User: The target is the effector component of propane 2-monooxygenase.

Target sequence: MTSVGGLDSTYNFVGIVMARSAEGDAVADALRGKPGVEIIQQPAFWDIRAADKLEIDYDEVSEELGIDVDAYTIQHEMSTHYGRMVTTDDKLILFGDPIEAMNFLNGDT

Starting minibinder: SNFTIVTEVFGVKIIHEYKPGFYEFYLEPLKPGRRLSEEELIKLNKLKLRVKRFINENPDKVTRERIEEIVREVLQ

Folding the sequences together gives this model.
């Protein structure tokens, strides 16, 4: 381990592991290039992670896939995830801080 | 009937949260920089699917002990 960029630790991260299906490929494609998102391709999985929070916008995935996507579409092809998952009408969010996830659901800021 | 099962293996905590009508399977890393291998991910996916299948097929028989049994069978 020679260098860990500007981050002190990779311990507190969020992540989603997607199958290499059409749906999983679309999630990876929708997230590729976004700031702070790291995508590692493995033979059977996309291993996607970010520091603190990861947001997956259903419309962006739908554009990549060519059909309408919702939280169920993503979760069906999801092997597992790190962090607390919150689903909304327009995106799936992974929070590293469970208190932040609870505050989001309650509308607190 | 609500319960949480935590297993530490592969450098992660594996968490099953259960209540009637709800089941969630997720991980918490135990060590910085820990990435699961493909073999480890396949085994964890198998575990998740086995537990989901059990819950779906046997909703009135779900107990902590029965899910812990599945965990032991898959992770042995």
């Amino acid at each position: 381990m020679t260098s860990v960029g500007g981050l002190d630790s990779t311990y507190n991260f969020v992540g989603i592991v997607m199958a290499r299906s059409a749906e999983g490929d679309a999630v990876a494609d929708a997230l590729r290039g976004k700031p702070g998102v790291e995508i590692i391709q493995q033979p059977a999985f996309w291993d996607i992670r970010a520091a603190d929070k990861l947001e997956i916008d259903y419309d962006e995935v739908s554009e990549e896939l060519g059909i309408d996507v919702d939280a169920y579409t993503i979760q069906h092809e999801m092997s597992t995830h790190y962090g607390r998952m919150v689903t909304t009408d327009d995106k799936l969010i992974l929070f590293g801080d469970p208190i932040e996830a609870m505050n989001f659901l309650n509308g607190d800021t | 009937s609500n319960f949480t099962i935590v297993t530490e293996v592969f450098g992660v905590k594996i968490i099953h949260e259960y209540k009637p009508g709800f089941y969630e399977f997720y991980l918490e890393p135990l060590k910085p920089g820990r990435r699961l291998s493909e073999e480890e991910l396949i085994k964890l996916n198998k575990l998740k699917l086995r537990v989901k299948r059990f819950i779906n097929e046997n909703p009135d028989k779900v107990t902590r002990e029965r899910i812990e049994e599945i965990v032991r069978e898959v992770l042995q």

All structures and effects on binding here are computed predictions, not measurements.

In the first trial, how does Leu36Tyr/Lys48Thr alter the way the binder recognises the target?

Advisor: Predicted recognition worsens. Binder position 36 lies in a loop and 48 in the first helix, but neither design can be placed reliably on the target, so contacts offer no explanation. The starting design remains the parent sequence.

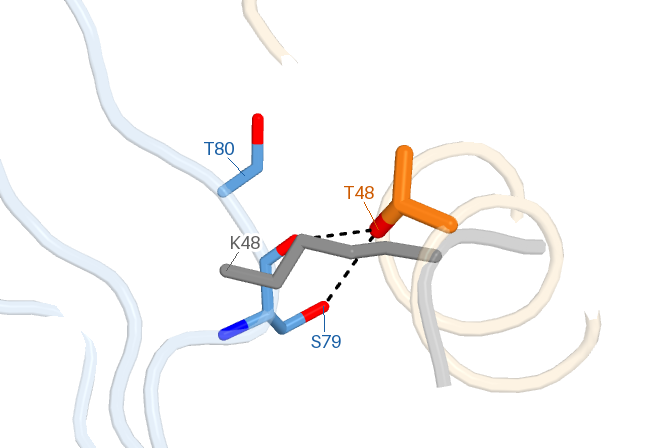
Lys48Thr beside target Ser79 and Thr80, with the old binder laid onto the new pose, the old side chain gray, the new one orange and target residues blue. Each close-up shows one of several predicted models, with close polar atoms joined by dashes; the text counts only contacts that most of the models share.

User: Is binding preserved in the Leu27Pro/Leu36Arg variant?

Advisor: No, predicted binding is reduced, and the pair is dropped. The binding mode is still uncertain. Proline lacks a backbone NH and may disturb the binder's third strand, though the loop arginine could also contribute.

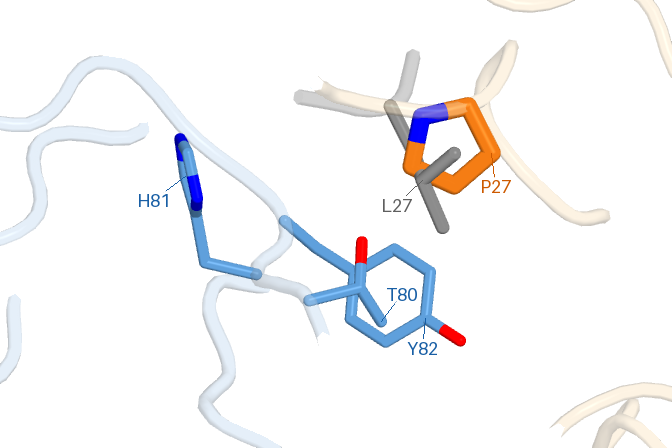
Leu27Pro with target Thr80, His81 and Tyr82.

User: What does Arg35Glu/Glu38Pro do to the strength of the complex?

Advisor: It is predicted to weaken it, so the parent sequence stays. The mutations reverse a loop charge and put proline in the first helix. Without a dependable pose, the cause is unclear.

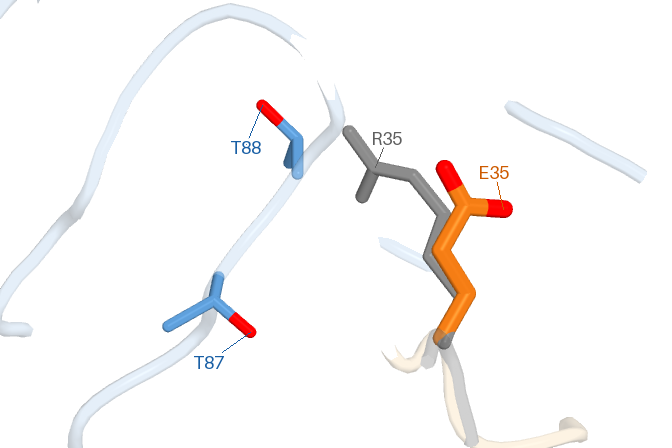
Arg35Glu with target Thr87 and Thr88, the old binder laid onto the new pose.

User: How does Gly33Gln/Glu38Val alter recognition?

Advisor: Modelled recognition worsens, and neither mutation is kept. The binder gives up a flexible loop glycine and takes valine, a poor helix former, into its first helix. There are still no trustworthy contacts to interpret.

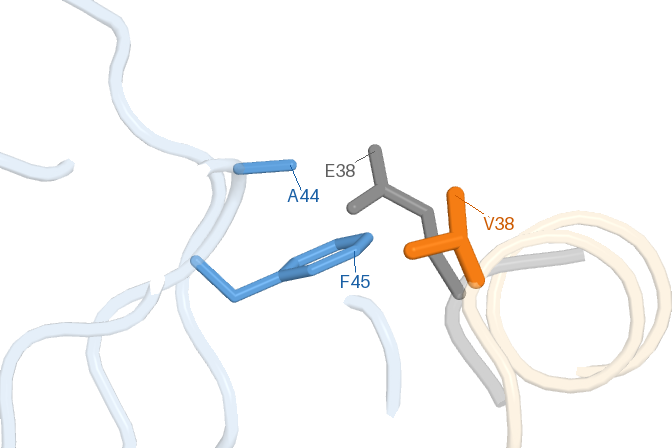
Glu38Val with target Ala44 and Phe45, the old binder laid onto the new pose.

User: Is binding preserved with Glu24Gln/Glu28His?

Advisor: Predicted binding is preserved and greatly improved, and the binder now takes a definite pose. Its Gln24, on the third strand, lies against target His81 and Met85, hydrogen bonding to the histidine and to the methionine's backbone. Its loop residue His28 only grazes target Gly83 and Gly96.

Glutamine has glutamate's reach but can donate hydrogen bonds, which may suit this site. Removing two negative charges could matter too, and neither mutation can be credited alone. Both enter the parent sequence.

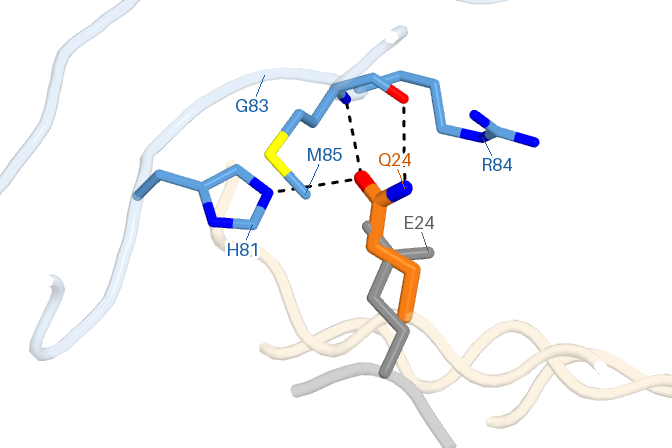
Glu24Gln with target His81, Gly83, Arg84 and Met85.

User: What does Gln24Ala/Leu30Ile do to the strength of the complex?

Advisor: It weakens the predicted complex sharply and is discarded. The pose becomes uncertain. Alanine cannot make the side-chain hydrogen bonds of binder Gln24, a plausible cost, although binder Leu30, which only brushes target Tyr11 in the parent sequence, changes too.

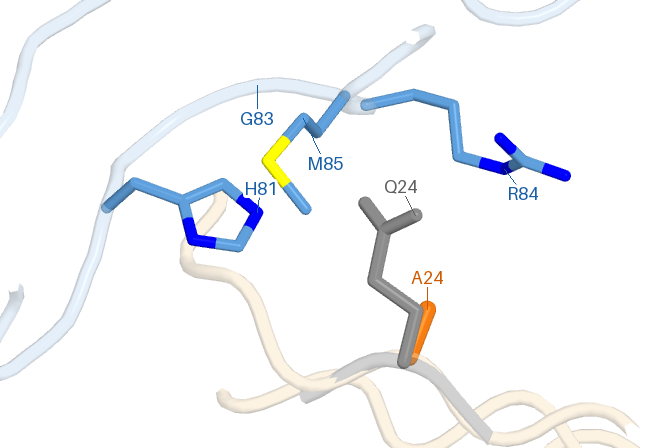
Gln24Ala laid onto the earlier pose, with target His81, Gly83, Arg84 and Met85.

User: How does Phe25Ile/Glu38Ser affect recognition?

Advisor: Predicted recognition worsens, so the parent sequence stands. Binder Glu38 rests against target Pro43, Ala44 and Phe45 and hydrogen bonds to the Ala44 backbone. Serine, apparently too short, only skims Phe45. Binder position 25 makes little contact either way, and a new contact between binder Arg35 and target Asp47 does not seem to compensate.

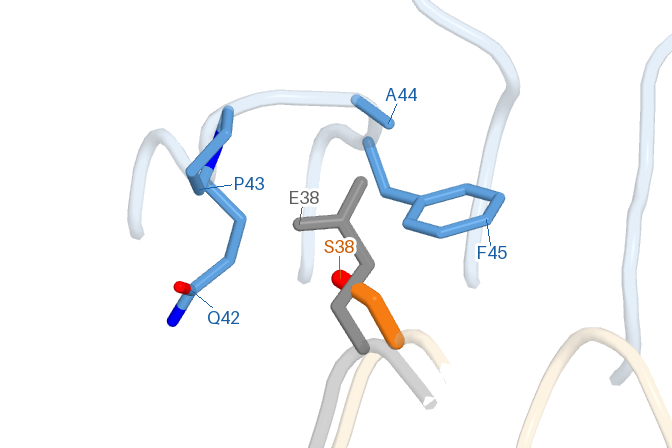
Glu38Ser with target Gln42, Pro43, Ala44 and Phe45.

User: Does the Tyr26Arg/Asn45Arg variant preserve binding?

Advisor: No, expected binding falls steeply, and the variant, which has no settled pose, is dropped. In the parent sequence, strand residue Tyr26 covers target His81, Gly83 and Arg84, while helix residue Asn45 meets target Ser79. Trading an aromatic ring for a positive charge beside target Arg84 may be unfavorable.

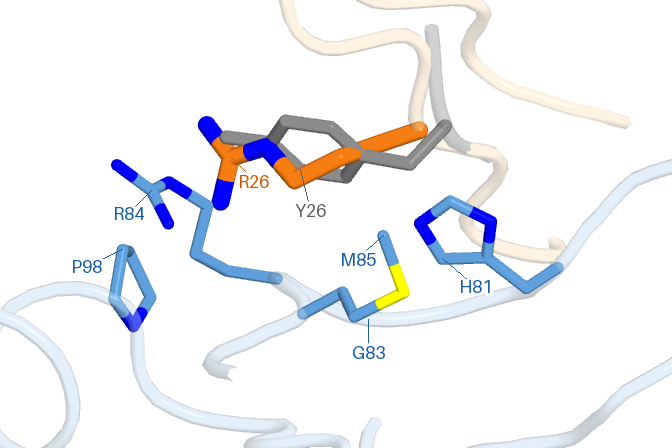
Tyr26Arg laid onto the earlier pose, with target His81, Gly83, Arg84, Met85 and Pro98.

User: What does Leu30Tyr/Lys48Leu do to the complex's strength?

Advisor: Computed strength drops greatly, and the pair is not kept. Binder Lys48 hydrogen bonds to the backbone of target Met78 and Ser79, which leucine's side chain cannot do. Tyrosine may also crowd the binder's loop, but the variant cannot be placed well enough to tell.

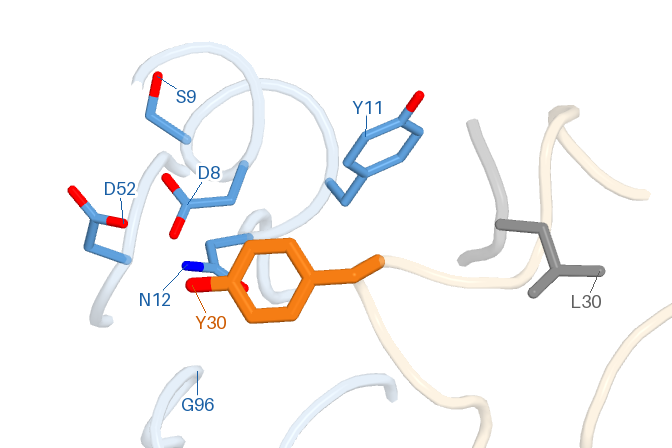
Leu30Tyr laid onto the earlier pose, with target residues including Tyr11, Asn12 and Gly96.

User: How does Glu17Asp/Asn45Phe alter recognition?

Advisor: Predicted recognition becomes far worse, with no reliable pose, so the parent sequence holds. Binder Glu17, on the second strand, forms a salt bridge with target Arg84, and the shorter aspartate may not reach. Phenylalanine may also be too bulky where binder Asn45 meets target Ser79.

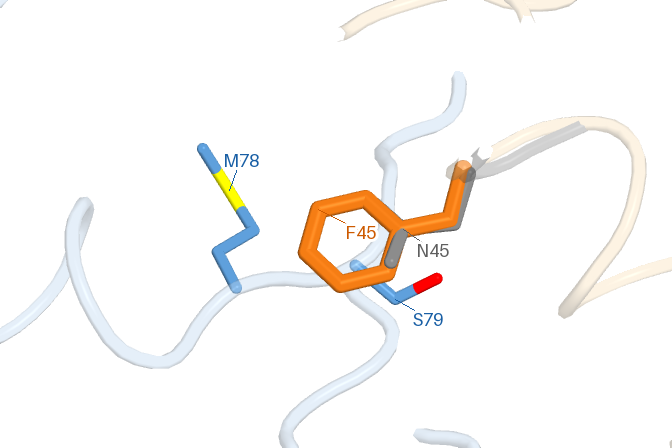
Asn45Phe with target Met78 and Ser79.

User: Is binding preserved with Leu27Gln/Pro32Ala?

Advisor: No, modelled binding is much reduced, and both are set aside. In the parent sequence, Leu27 pairs its backbone with target His81 and Gly83 and nestles against target Thr80 and Tyr82, while binder Pro32 touches target Tyr11. The variant's pose is unresolved. Glutamine could keep the backbone bonds, so lost hydrophobic packing or a looser loop seems more likely.

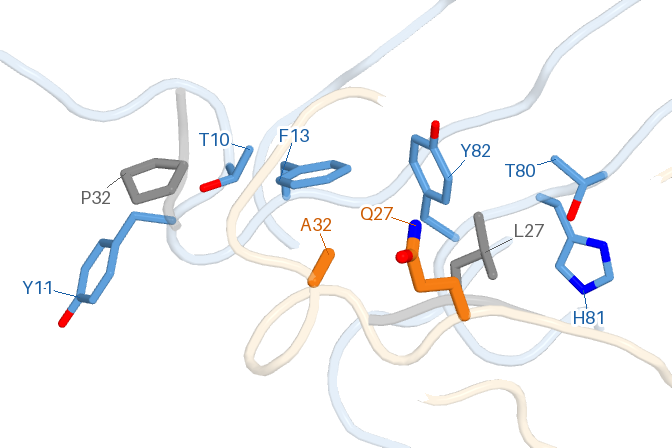
Leu27Gln/Pro32Ala with target Thr10, Tyr11, Phe13, Thr80, His81 and Tyr82.

User: What does Gln24Thr/Leu36Met do to the strength of the complex?

Advisor: It is expected to weaken it greatly and is not carried forward. No clear pose emerges. Threonine is polar but probably too short to span target His81 and Met85 as glutamine does. Binder Leu36 has only marginal contact with target Gln42 and Tyr82, though its replacement may also count.

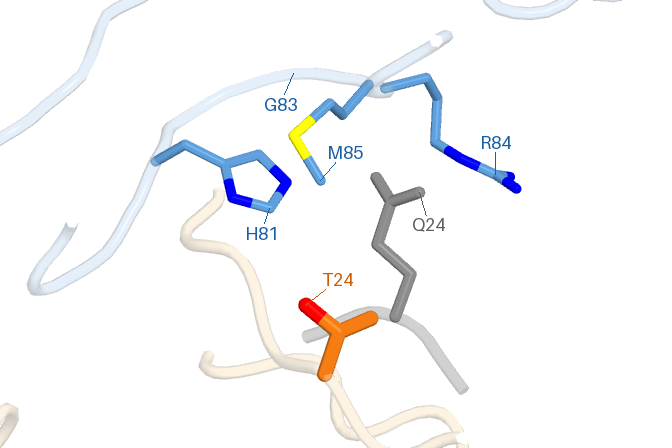
Gln24Thr with target His81, Gly83, Arg84 and Met85.

User: How does Arg34Gln/Lys48Arg alter recognition?

Advisor: Predicted recognition improves greatly, and both mutations join the parent sequence. Their own partners stay the same: binder position 34 hydrogen bonds through its backbone to target Arg49, and position 48 bonds to the backbone of target Met78 and Ser79.

Elsewhere, binder Phe25 gains a backbone hydrogen bond to target His81, while binder Gln24 loses its bond to that histidine and gains contact with target Arg84. Binder Pro29 exchanges target Phe13 for Asn12, and binder Pro32 leaves target Tyr11. Arginine's several donors may hold backbone carbonyls better, but the contacts do not clearly explain so large a gain or separate the two mutations.

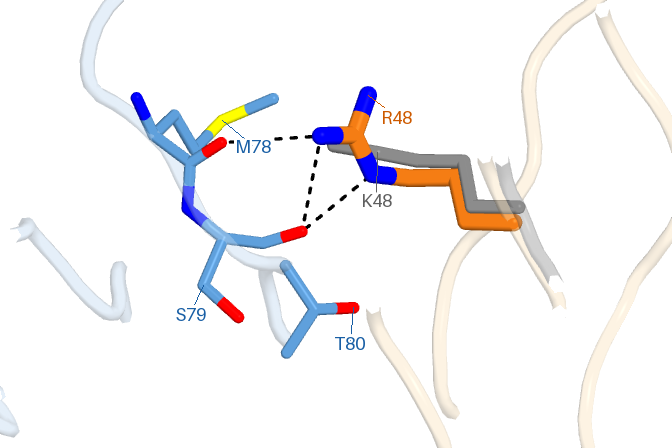
Lys48Arg with target Met78, Ser79 and Thr80.

User: Is binding preserved in the Phe25Tyr/Lys31Ala variant?

Advisor: No, predicted binding is greatly reduced, and the pair is dropped. Binder position 25 loses its backbone hydrogen bond to target His81, and alanine hardly reaches target Tyr11, where the loop lysine rests. Binder Pro29 also leaves target Val14, suggesting that both strand and loop sit less snugly.

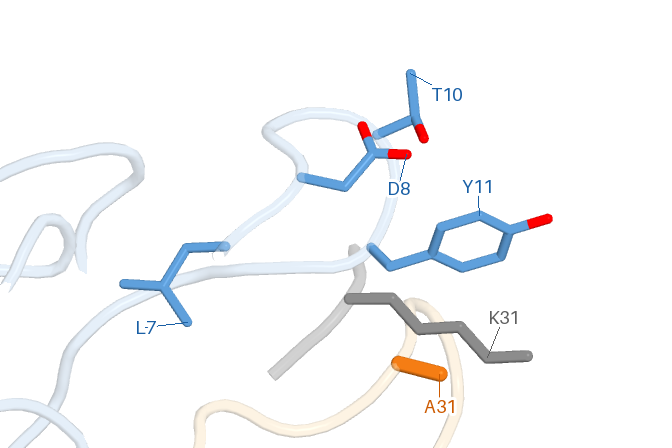
Lys31Ala with target Leu7, Asp8, Thr10 and Tyr11.

User: What does Tyr26His/Leu30Phe do to the complex's strength?

Advisor: It weakens the modelled complex severely, leaving the parent sequence unchanged. Histidine keeps the tyrosine's partners and adds a hydrogen bond to target Tyr11. However, binder Leu30 now pairs its backbone with target Asn12 and Phe13 and lies against target Tyr82, whereas phenylalanine has only a backbone bond to Asn12. Binder Pro29 also loses target Val14, Gly83 and Gly96, so the larger ring may unseat the loop.

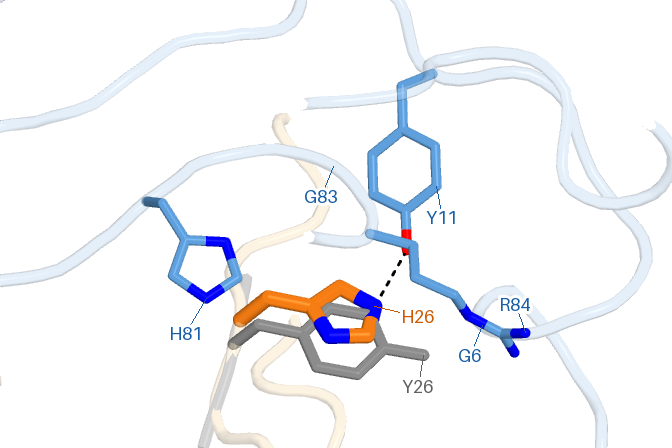
Tyr26His with target Gly6, Tyr11, His81, Gly83 and Arg84.

User: How does Gln24Leu/Lys31Ile affect recognition?

Advisor: Computed recognition is far worse, and neither is retained. Leucine barely meets target His81 and cannot make glutamine's bond to target Met85, while isoleucine gives up target Tyr11. The binder shifts, its third strand gaining contact with target Thr80 but losing the bond from binder Phe25 to target His81. This again suggests that position 24 needs a long hydrogen bond donor.

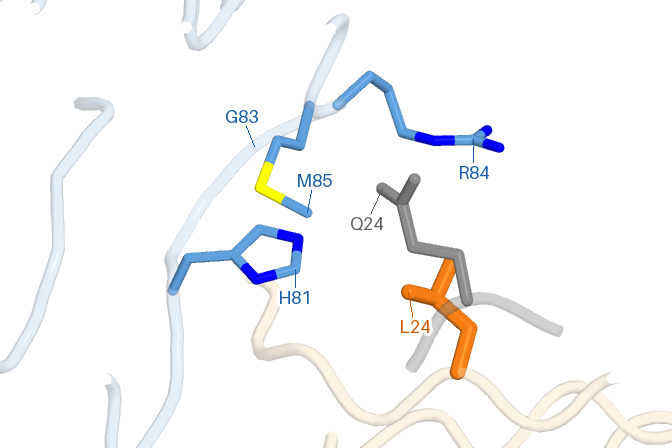
Gln24Leu with target His81, Gly83, Arg84 and Met85.

User: Does Glu17Trp/Arg35Trp preserve binding?

Advisor: No, predicted binding drops sharply, so the parent sequence stays. Both tryptophans find extra partners: binder Trp17 touches target Met102 as well as Arg84, and binder Trp35 spreads from target Ile40 onto target Glu38, Asp47 and Arg49. But the salt bridge to Arg84 disappears, and binder Pro29 trades target Asn12, Val14 and Gly83 for Phe13 and Tyr82. Added bulk seems a poor substitute for those interactions.

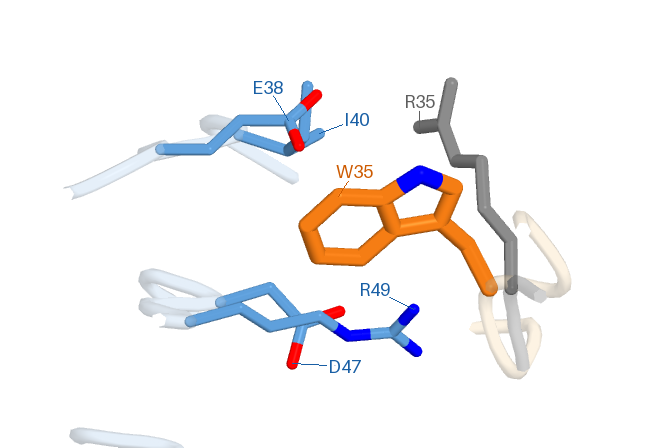
Arg35Trp with target Glu38, Ile40, Asp47 and Arg49.

User: What does Lys31Leu/Asn45Arg do to the strength of the complex?

Advisor: It is predicted to weaken it greatly and is discarded. Binder Arg45 gains a salt bridge with target Glu77 and a hydrogen bond to the backbone of target His76. Meanwhile, binder positions 28 and 31 lose their packing against target Tyr11, and binder Pro29 leaves target Val14 and Gly83. The loop's losses may outweigh the helix's gains.

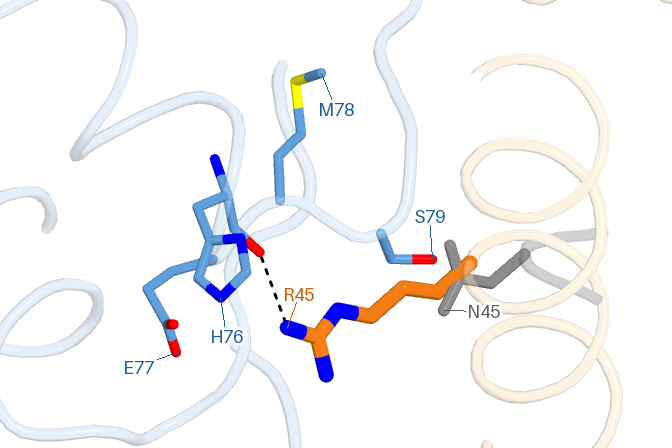
Asn45Arg with target His76, Glu77, Met78 and Ser79.

User: Which design comes out best, and what does this target want from a binder?

Advisor: The best carries Glu24Gln/Glu28His/Arg34Gln/Lys48Arg, with far better predicted binding than the start and a confidently modelled interface.

Its sequence: SNFTIVTEVFGVKIIHEYKPGFYQFYLHPLKPGQRLSEEELIKLNKLRLRVKRFINENPDKVTRERIEEIVREVLQ

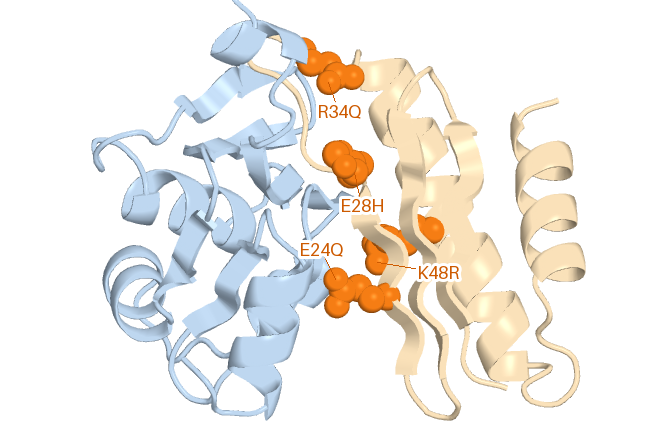
The final complex, with the target pale blue, the binder pale orange and side chains that differ from the start as orange spheres.

Because the mutations come in pairs, preferences at single positions are inferences. The predictions favor a binder strand that pairs through Leu27 with the backbone of target His81 and Gly83. Around it, they favor a long neutral hydrogen bond donor at binder position 24, an aromatic ring at 26, a hydrophobic side chain at 27 and an acid at 17 long enough to reach target Arg84.

In the binder's loop, they favor Pro29 seated against target Asn12 and Val14, Leu30 against target Tyr82 and Lys31 along target Tyr11. In its first helix, Glu38, Leu41 and Ile42 gather around target Phe45, a small polar Asn45 meets target Ser79, and Arg48 offers a long cationic donor to the backbone of target Met78 and Ser79.

The predictions disfavor shortening the polar side chains at binder positions 17, 24 and 38, removing the donor at 48, and adding bulk at 30 or 45. They also disfavor new contacts that come at the expense of the strand and loop already fitted to the target.